# Editing a nanobody against a bacterial molybdenum-pterin-binding protein

The nanobody covers a surface of this bacterial molybdenum-pterin-binding protein that is built mostly from β-strands, with hydrophobic side chains lying beside charged ones.

Target: MIEAKISFINSHEGINLIEFTNEIQKFYMLSLELDENIKIHQKVNLSFKSTECLIHKERLNTSFINEFYVKIEAIFQGKIITIVRVKNEFCIFEAQISTKAFNNLNLTTNECIYVYINPSSLFIKEYLC

Starting nanobody: QVQLQESGGGLVQAGGSLRLSCTASGRISDIYYMGWFRQAPGKDREFVAAIILSRGLTDNAGSVKGRFTISRDNAKNTVYLQMNSLKPEDTAVYYCAAEENPDGFSALSFKYWGQGTQVTVSS

This is the structural model for those sequences.
């Protein structure tokens, strides 16, 4: 989970792009709803599903605009599914990918990589005081 | 909350084998990872192995890869560390550790720790 606060809300015709900051970087969530608690300066915990991660060794210019530069802390390799645990100074999370993709990427522990999350996959897990 | 109890430590000759056990009790439904760490005298505690309890997937430190195997018995709330081809460098206190959901607020380190069990590998 990622602690952040709402810094900007861009709305048009019932579609909302919500910007968050944790003073290190910005995050973006696409939402078709505005909860009454969604307001500038509101603190939140952000999350996403481990299956929604795009992993690449190099920085990409991609529509998945939530970028995480992270170190691989652990690799839990299975026959079909591999779970990669990653961290940086403000987050720790799992990325679940196919073992075929894992093998193609040549990932190793302690390597720094990029993880991308679609704005439509990012969500508020809880509101903070 | 969660209590961890290690057992199975002892004295063993180099090249020998030993199996450690760690049984979890208390509020165990929140545990996602279990693992083993070790600390030799005068050294920092180091990661040995971890397992995702729900999936059985494991990760081992490079220094023990191929020699140590972590496994689980979820019915007994127990994880094991099978240690083969033991070396004098493996001499340490071995700690069982547990961690809650990876999306939790404190996922950067293991939350629960056992008291440790001594493993001594003689030349």
């Amino acid at each position: 989970m990622i602690e952040a606060k709402i810094s900007f809300i861009n709305s048009h015709e019932g579609i909302n792009l919500i910007e968050f900051t944790n003073e290190i970087q910005k995050f973006y969530m696409l939402s078709l709803e505005l909860d009454e608690n969604i307001k500038i300066h509101q603190k939140v915990n952000l999350s996403f599903k481990s299956t929604e991660c795009l992993i690449h060794k190099e920085r990409l210019n991609t529509s998945f605009i939530n970028e995480f530069y992270v170190k691989i802390e652990a690799i839990f390799q299975g026959k079909i599914i591999t779970i990669v645990r990653v961290k940086n100074e403000f987050c720790i999370f799992e990325a679940q990918i196919s073992t075929k993709a894992f093998n193609n990427l040549n990932l190793t522990t302690n390597e720094c990589i990029y993880v991308y999350i679609n704005p439509s996959s990012l969500f508020i897990k809880e509101y903070l005081c | 909350q969660v209590q961890l109890q290690e057992s199975g430590g002892g004295l063993v000759q180099a090249g020998g084998s030993l199996r450690l056990s760690c049984t979890a009790s208390g509020r165990i439904s929140d545990i996602y990872y279990m693992g083993w760490f070790r600390q030799a005298p005068g050294k920092d505690r180091e990661f040995v192995a971890a397992i995702i309890l729900s999936r059985g997937l494991t990760d081992n430190a490079g220094s023990v890869k191929g020699r140590f195997t972590i496994s689980r018995d979820n019915a007994k709330n127990t994880v094991y560390l099978q240690m083969n081809s033991l070396k004098p460098e493996d001499t340490a206190v071995y700690y069982c550790a547990a961690e809650e959901n990876p999306d939790g607020f404190s996922a950067l380190s293991f939350k629960y720790w056992g008291q440790g069990t001594q493993v001594t590998v003689s030349s």

Every structure and binding effect here comes from computation, not measurement. Numbering is sequential along each chain, with no antibody scheme applied.

At the start, the binder's CDR2 lies over target Phe76 and Ile83, while CDR1 Tyr32 and Tyr33 hydrogen-bond to target Glu94. In CDR3, Pro102 meets target Glu94 and Phe105 meets target Met1. All edits are to the binder, and each mutant is built from and compared with the template, meaning the best design so far.

## Mutant 1: Y33E, R55K, S106M

With Y33E, R55K and S106M, the predicted effect is strongly positive. In CDR1, Tyr33 lay against target Phe76 and Arg85 and hydrogen-bonded to Arg85 and Glu94; Glu33 instead forms a salt bridge with Arg85. In CDR2, Lys55 keeps the contact with target Ile83 but loses arginine's hydrogen bond to Gln96. In CDR3, Ser106 had no lasting partner, whereas Met106 rests against target Arg85, Ile92 and Glu94 and pairs backbones with Ile92.

The pose shifts too. Binder Asp103 gains a salt bridge to target Lys125, Gly104 a backbone hydrogen bond to target Glu94, and Phe105 a contact with target Ser47, while Ala50 and Asp59 lose some packing. Closer engagement of CDR3 plausibly helps, though no single edit can be credited. All three enter the template.

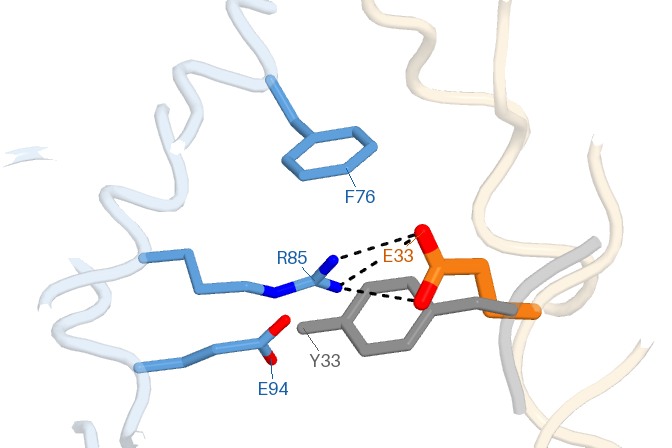
Y33E beside target Phe76, Arg85 and Glu94, with the old side chain gray, the new one orange and target residues blue. In every panel, a dashed line is a polar contact in that particular model; some don't hold up in repeat predictions, and the text doesn't count them.

## Mutant 2: I52D, L57I, L108T

I52D, L57I and L108T together underperform badly in silico, and the binder cannot be placed reliably. In the template, Ile52 and Leu57 cover target Phe76 and Ile83, and CDR3 Leu108 meets target Ile92. Putting a carboxylate on that hydrophobic patch is a likely problem.

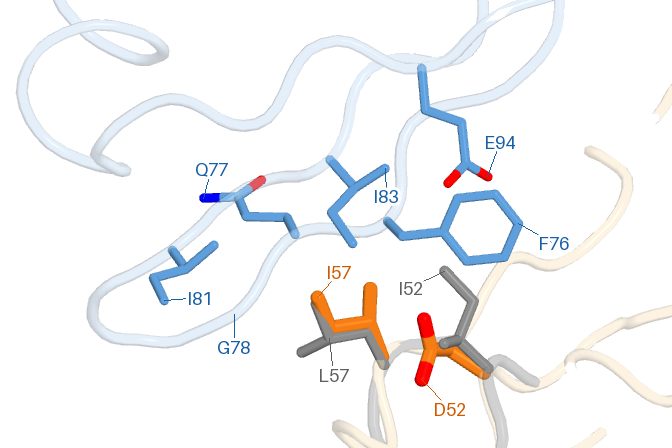
L57I and I52D laid onto the template's pose, near target Phe76 and Ile83.

## Mutant 3: I28T, L108P

The pair I28T and L108P outperforms the template in silico and is carried forward. CDR1 position 28 has no stable target contact before or after, and Pro108 only grazes target Ile92, where leucine packed. The contacts don't explain the gain, although proline might usefully restrict the loop.

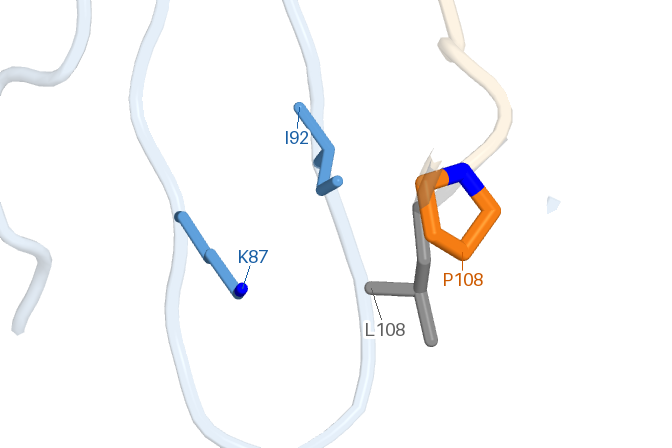
L108P with target Lys87 and Ile92.

## Mutant 4: S54K, N101D, A107L

S54K, N101D and A107L have a large negative predicted effect. CDR3 Asn101 hydrogen-bonded to target Glu94; Asp101 loses that bond and may be repelled by the glutamate. CDR2 position 54 stays out of contact and position 107 still only brushes target Ile92, making N101D the likeliest suspect.

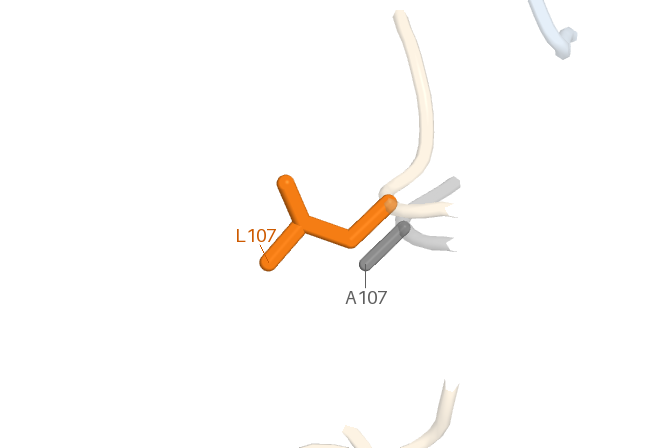
A107L, with no target residue near enough to draw.

## Mutant 5: Y32S, L57T, D59E

Combining Y32S, L57T and D59E gives a mutant that underperforms by a wide margin in silico. No dependable pose emerges. Serine probably cannot replace Tyr32's packing and hydrogen bond at target Glu94, and the other edits alter Leu57 and Asp59, both of which contact target Phe76 in the template.

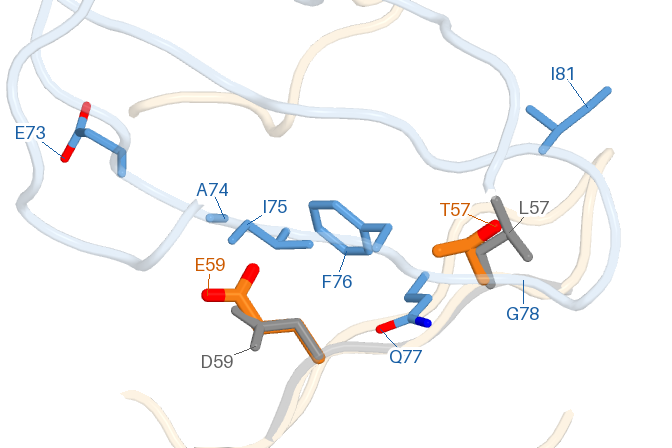
L57T and D59E overlaid on the template's pose, by target Ala74, Phe76 and Gln77.

## Mutant 6: K55H, L57Q, D59L

For K55H, L57Q and D59L, the predicted effect is sharply negative. Gln57 touches target Phe76 and Gln77 and hydrogen-bonds to the Ile81 backbone, while Leu59 adds target Ala74. However, neither His55 nor Gln57 keeps its predecessor's contact with target Ile83. The new contacts seem not to compensate for that loss of hydrophobic cover.

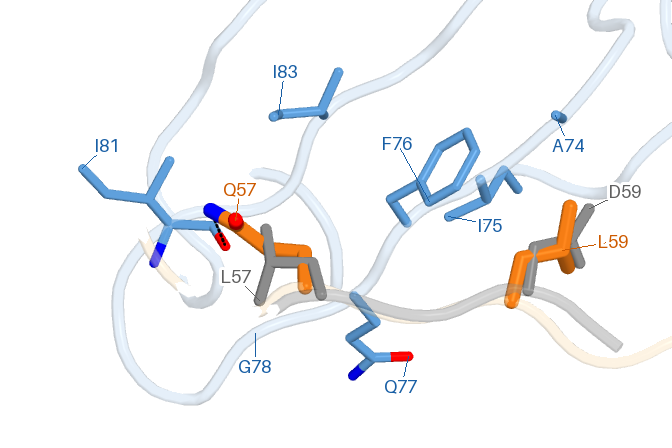
L57Q and D59L among target Ala74, Phe76, Gln77, Ile81 and Ile83.

## Mutant 7: L57R, F105D, P108V

The L57R, F105D, P108V mutant greatly underperforms in silico, and its placement is uncertain. In the template, binder Phe105 nestles among target Met1, Ile2, Ser47, Phe48, Cys91 and Phe93. Charges there and at Leu57 would disrupt largely hydrophobic contacts in both CDR3 and CDR2. Any part played by Val108 cannot be separated out.

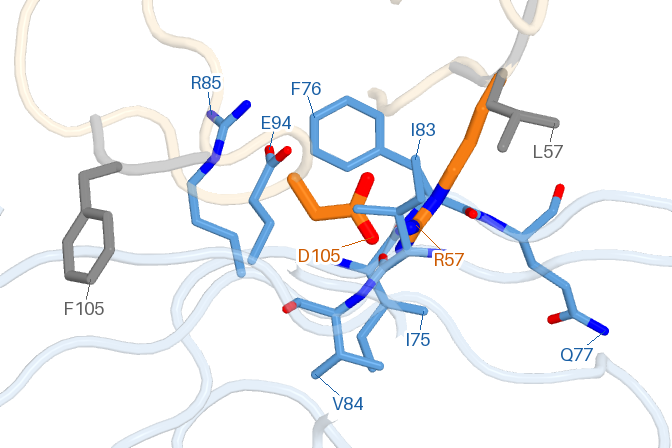
F105D and L57R placed on the template's pose, with target Phe76, Ile83, Arg85 and Glu94.

## Mutant 8: A50S, G104D, F105H

The predicted effect of A50S, G104D and F105H is strongly negative. Without a trustworthy pose, only the old contacts offer clues. Ala50, which touches target Phe76 in the current template, and Phe105 both become more polar. Aspartate may also disturb the backbone bond that Gly104 makes with target Glu94.

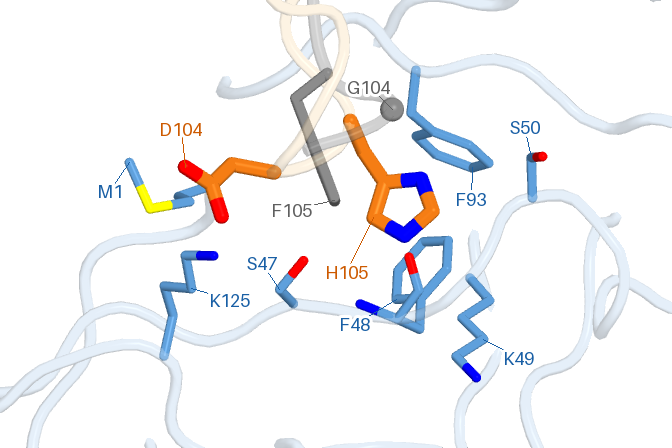
F105H and G104D superimposed on the template's pose, near target Met1, Phe48, Phe93 and Lys125.

## Mutant 9: E33D, M106S, A107L

With E33D, M106S and A107L, the design underperforms severely in silico and has no well-defined position on the target. Serine lacks the reach of Met106 across target Arg85, Ile92 and Glu94, and aspartate shortens the acid that pairs with Arg85. Binder Ala107 had little contact to lose.

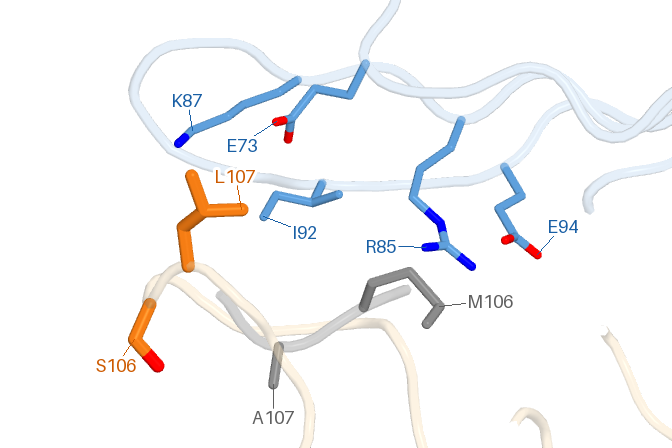
M106S and A107L laid onto the template's pose, with target Arg85, Ile92 and Glu94.

## Mutant 10: I52A, L57G, A107R

I52A, L57G and A107R produce a heavily negative predicted effect, with no reliable model of the complex. Trimming Ile52 and Leu57 removes much of the hydrocarbon covering target Phe76 and Ile83. That probably matters more than the arginine at peripheral position 107.

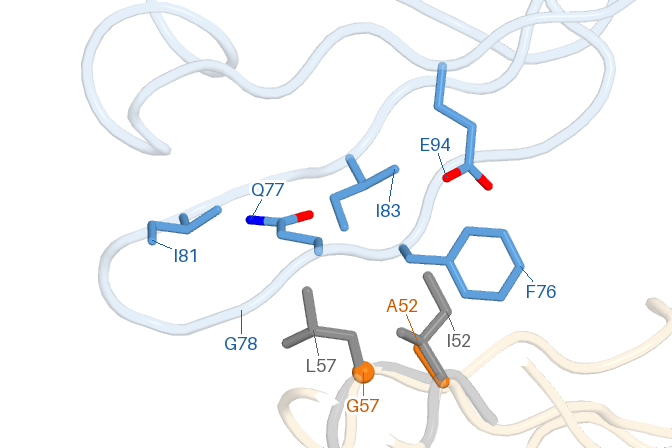
L57G and I52A overlaid on the template's pose, facing target Phe76 and Ile83.

## Mutant 11: E33A, K55L

In silico, E33A with K55L underperforms by a long way. Ala33 loses the salt bridge to target Arg85, and Leu55 only skims target Ile83. Binder Glu99 takes over the pairing with Arg85, but this does not rescue the design.

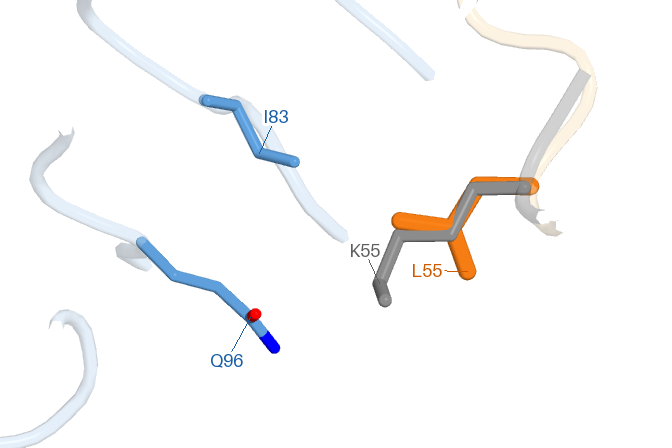
K55L with target Ile83 and Gln96.

## Mutant 12: E33A, K55L, M106S

Together, E33A, K55L and M106S have a large negative predicted effect. Binder positions 33, 55 and 99 behave as in mutant 11, and Ser106 makes only glancing contact with target Met1 and Ile92. The backbone bonds to target Ile92 and Glu94 disappear, although binder Thr58 gains one to target Gln77.

Only M106S separates this mutant from the previous one, so methionine appears to help hold CDR3 against the target strand. Its own cost is unclear, since both mutants fall far below the template.

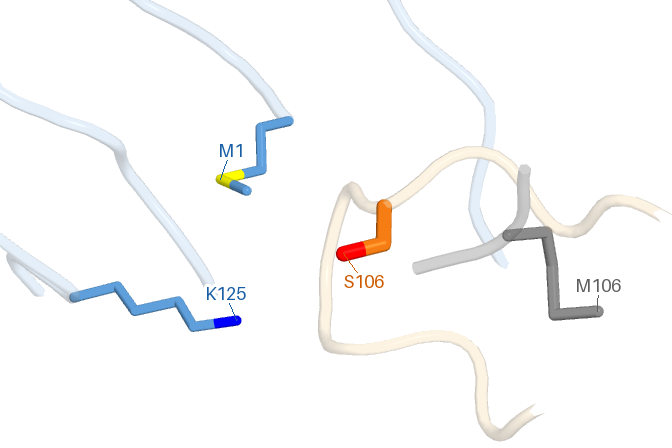
M106S with target Met1 and Lys125, the old binder laid onto the new pose.

## Mutant 13: D30S, E33D, K55L

D30S, E33D and K55L underperform the template in silico. CDR1 position 30 remains out of contact, Asp33 keeps the salt bridge to target Arg85, and Leu55 lies against target Ile83. Binder Leu57, however, trades target Ile83 for Gly78. The loss is smaller than with E33A and K55L, which suggests that retaining an acid at 33 helps.

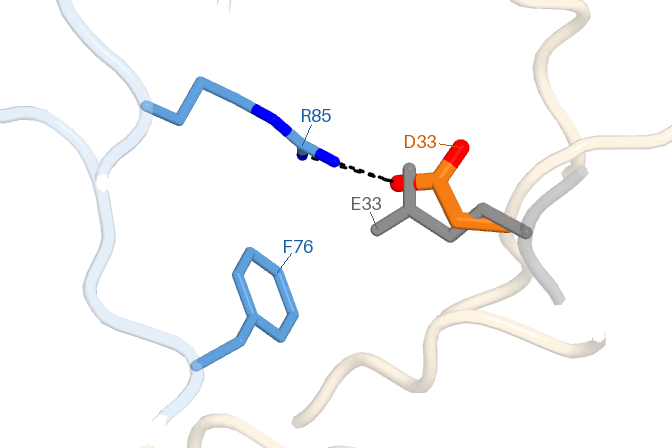
E33D beside target Phe76 and Arg85.

## Mutant 14: P102R, A107L, S109E

For P102R, A107L and S109E, all in CDR3, the predicted effect is positive, and this becomes the template. Positions 102 and 109 have no persistent target contact before or after, and Leu107 brushes target Ile92 as alanine did. Neighbouring Pro108 now settles against Ile92, so the benefit may come indirectly through loop shape. A107L also appears in mutants 4 and 9, a reminder that a losing combination need not condemn each of its edits.

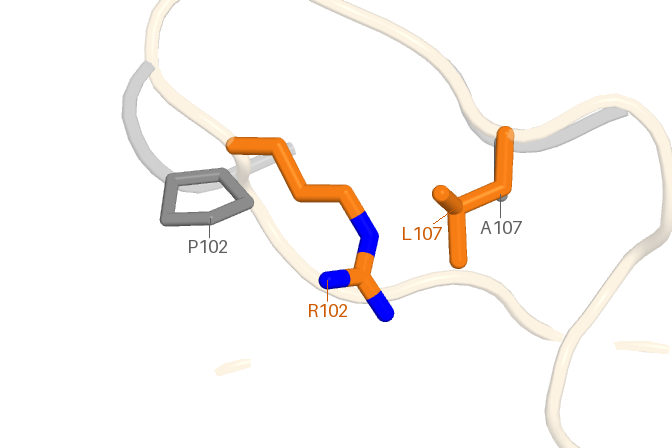
A107L and P102R, with no target residue close enough to show.

## Mutant 15: I52M, L57I

The I52M, L57I mutant underperforms heavily in silico. Met52 still meets target Phe76 and Ile83, but Ile57, while keeping Phe76, leaves Ile83 for target Gln77 and Gly78. Binder Glu33 ends up near the like charge of target Glu94, and Pro108 loses its hold on target Ile92. Both edits preserve hydrophobicity, so shape seems to matter as well.

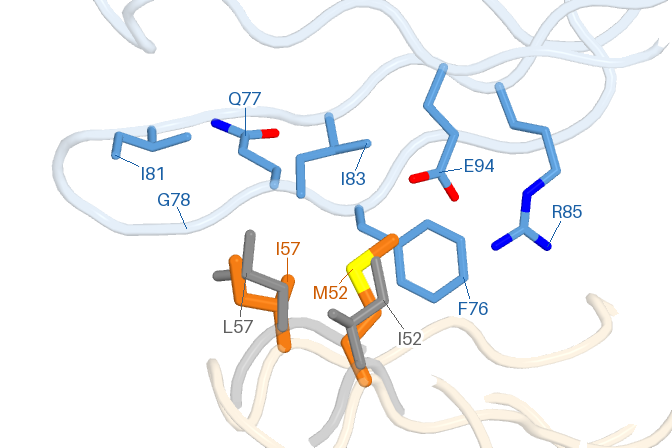
L57I and I52M with target Phe76, Gln77, Gly78 and Ile83.

## Mutant 16: T58Y, D103E, L107D

T58Y, D103E and L107D give a negative predicted effect. Glu103 preserves the salt bridge to target Lys125 and adds packing against it, while CDR2 position 58 and CDR3 position 107 remain at the fringe of the interface. These contacts offer no clear reason for the decline.

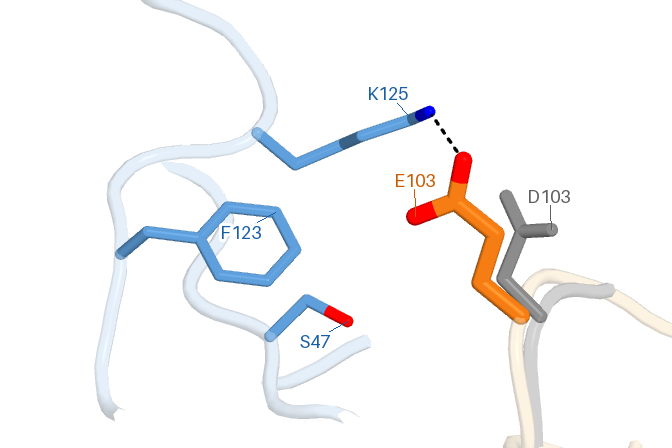
D103E near target Ser47, Phe123 and Lys125.

## Mutant 17: K55R, G104V

Carrying K55R and G104V, the binder underperforms in silico. Val104 retains the backbone bond to target Glu94 and adds contacts with Phe48 and Ser50, and binder Asp103 gains a hydrogen bond to target Ser47. But Arg55 only grazes target Ile83, where lysine packed, and Pro108 loses its packing against target Ile92. Those losses may outweigh the additions.

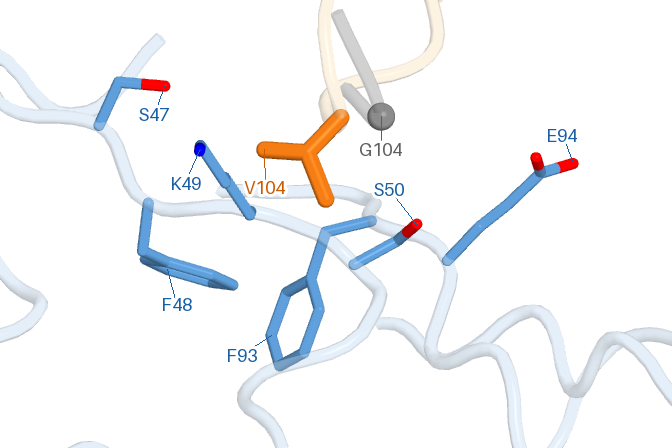
G104V among target Ser47, Phe48, Ser50 and Glu94.

## Mutant 18: Y32K, E33L, M106S

The predicted effect of Y32K, E33L and M106S is strongly negative, and no convincing pose is found. The edits replace Tyr32 at target Glu94, Glu33 at target Arg85, and Met106, which touches both. Too little probably remains to secure that part of the interface.

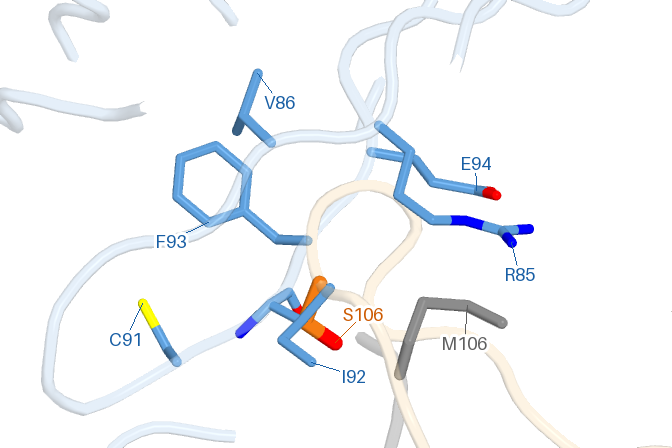
M106S placed on the template's pose, with target Arg85, Ile92 and Glu94.

## The resulting design

The overall best is mutant 14, which carries I28T, Y33E, R55K, P102R, S106M, A107L, L108P and S109E. It far outperforms the starting nanobody in silico, and its interface is predicted with confidence.

Final sequence: QVQLQESGGGLVQAGGSLRLSCTASGRTSDIYEMGWFRQAPGKDREFVAAIILSKGLTDNAGSVKGRFTISRDNAKNTVYLQMNSLKPEDTAVYYCAAEENRDGFMLPEFKYWGQGTQVTVSS

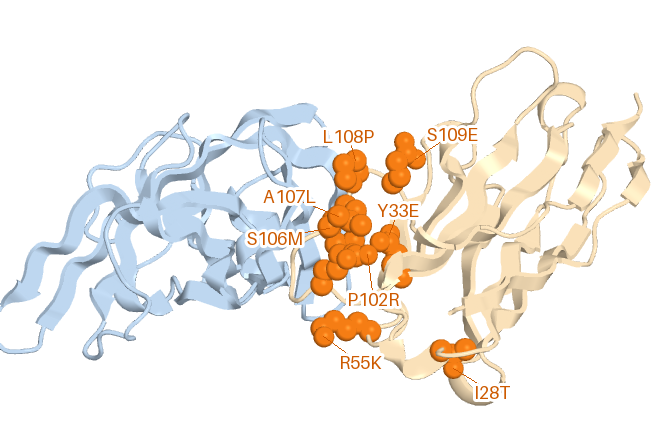
The whole final complex, with the target pale blue, the binder pale orange and side chains that differ from the start as orange spheres.

## What this target wants from a binder

The predictions favor a well-fitted hydrophobic cover over target Phe76 and Ile83, centred on binder Ile52 and Leu57 and flanked by Ala50, Lys55 and Asp59. In CDR1 they favor an acid at 33, preferably glutamate, for target Arg85, with Tyr32 hydrogen-bonding to target Glu94.

In CDR3, the favored arrangement pairs Asp103 with target Lys125 and seats aromatic Phe105 among target Met1, Ile2, Phe48 and Phe93. Gly104 and Met106 bond to the backbone of target Glu94 and Ile92, respectively, while the long methionine side chain and Pro108 lie against Ile92.

Because the edits come in groups, preferences at single positions remain inferences. The predictions disfavor combinations that shrink, reshape or add polarity at binder positions 52 and 57, make 105 polar, remove the acid at 33, cut Met106 back to serine, or bring negative charge toward target Glu94.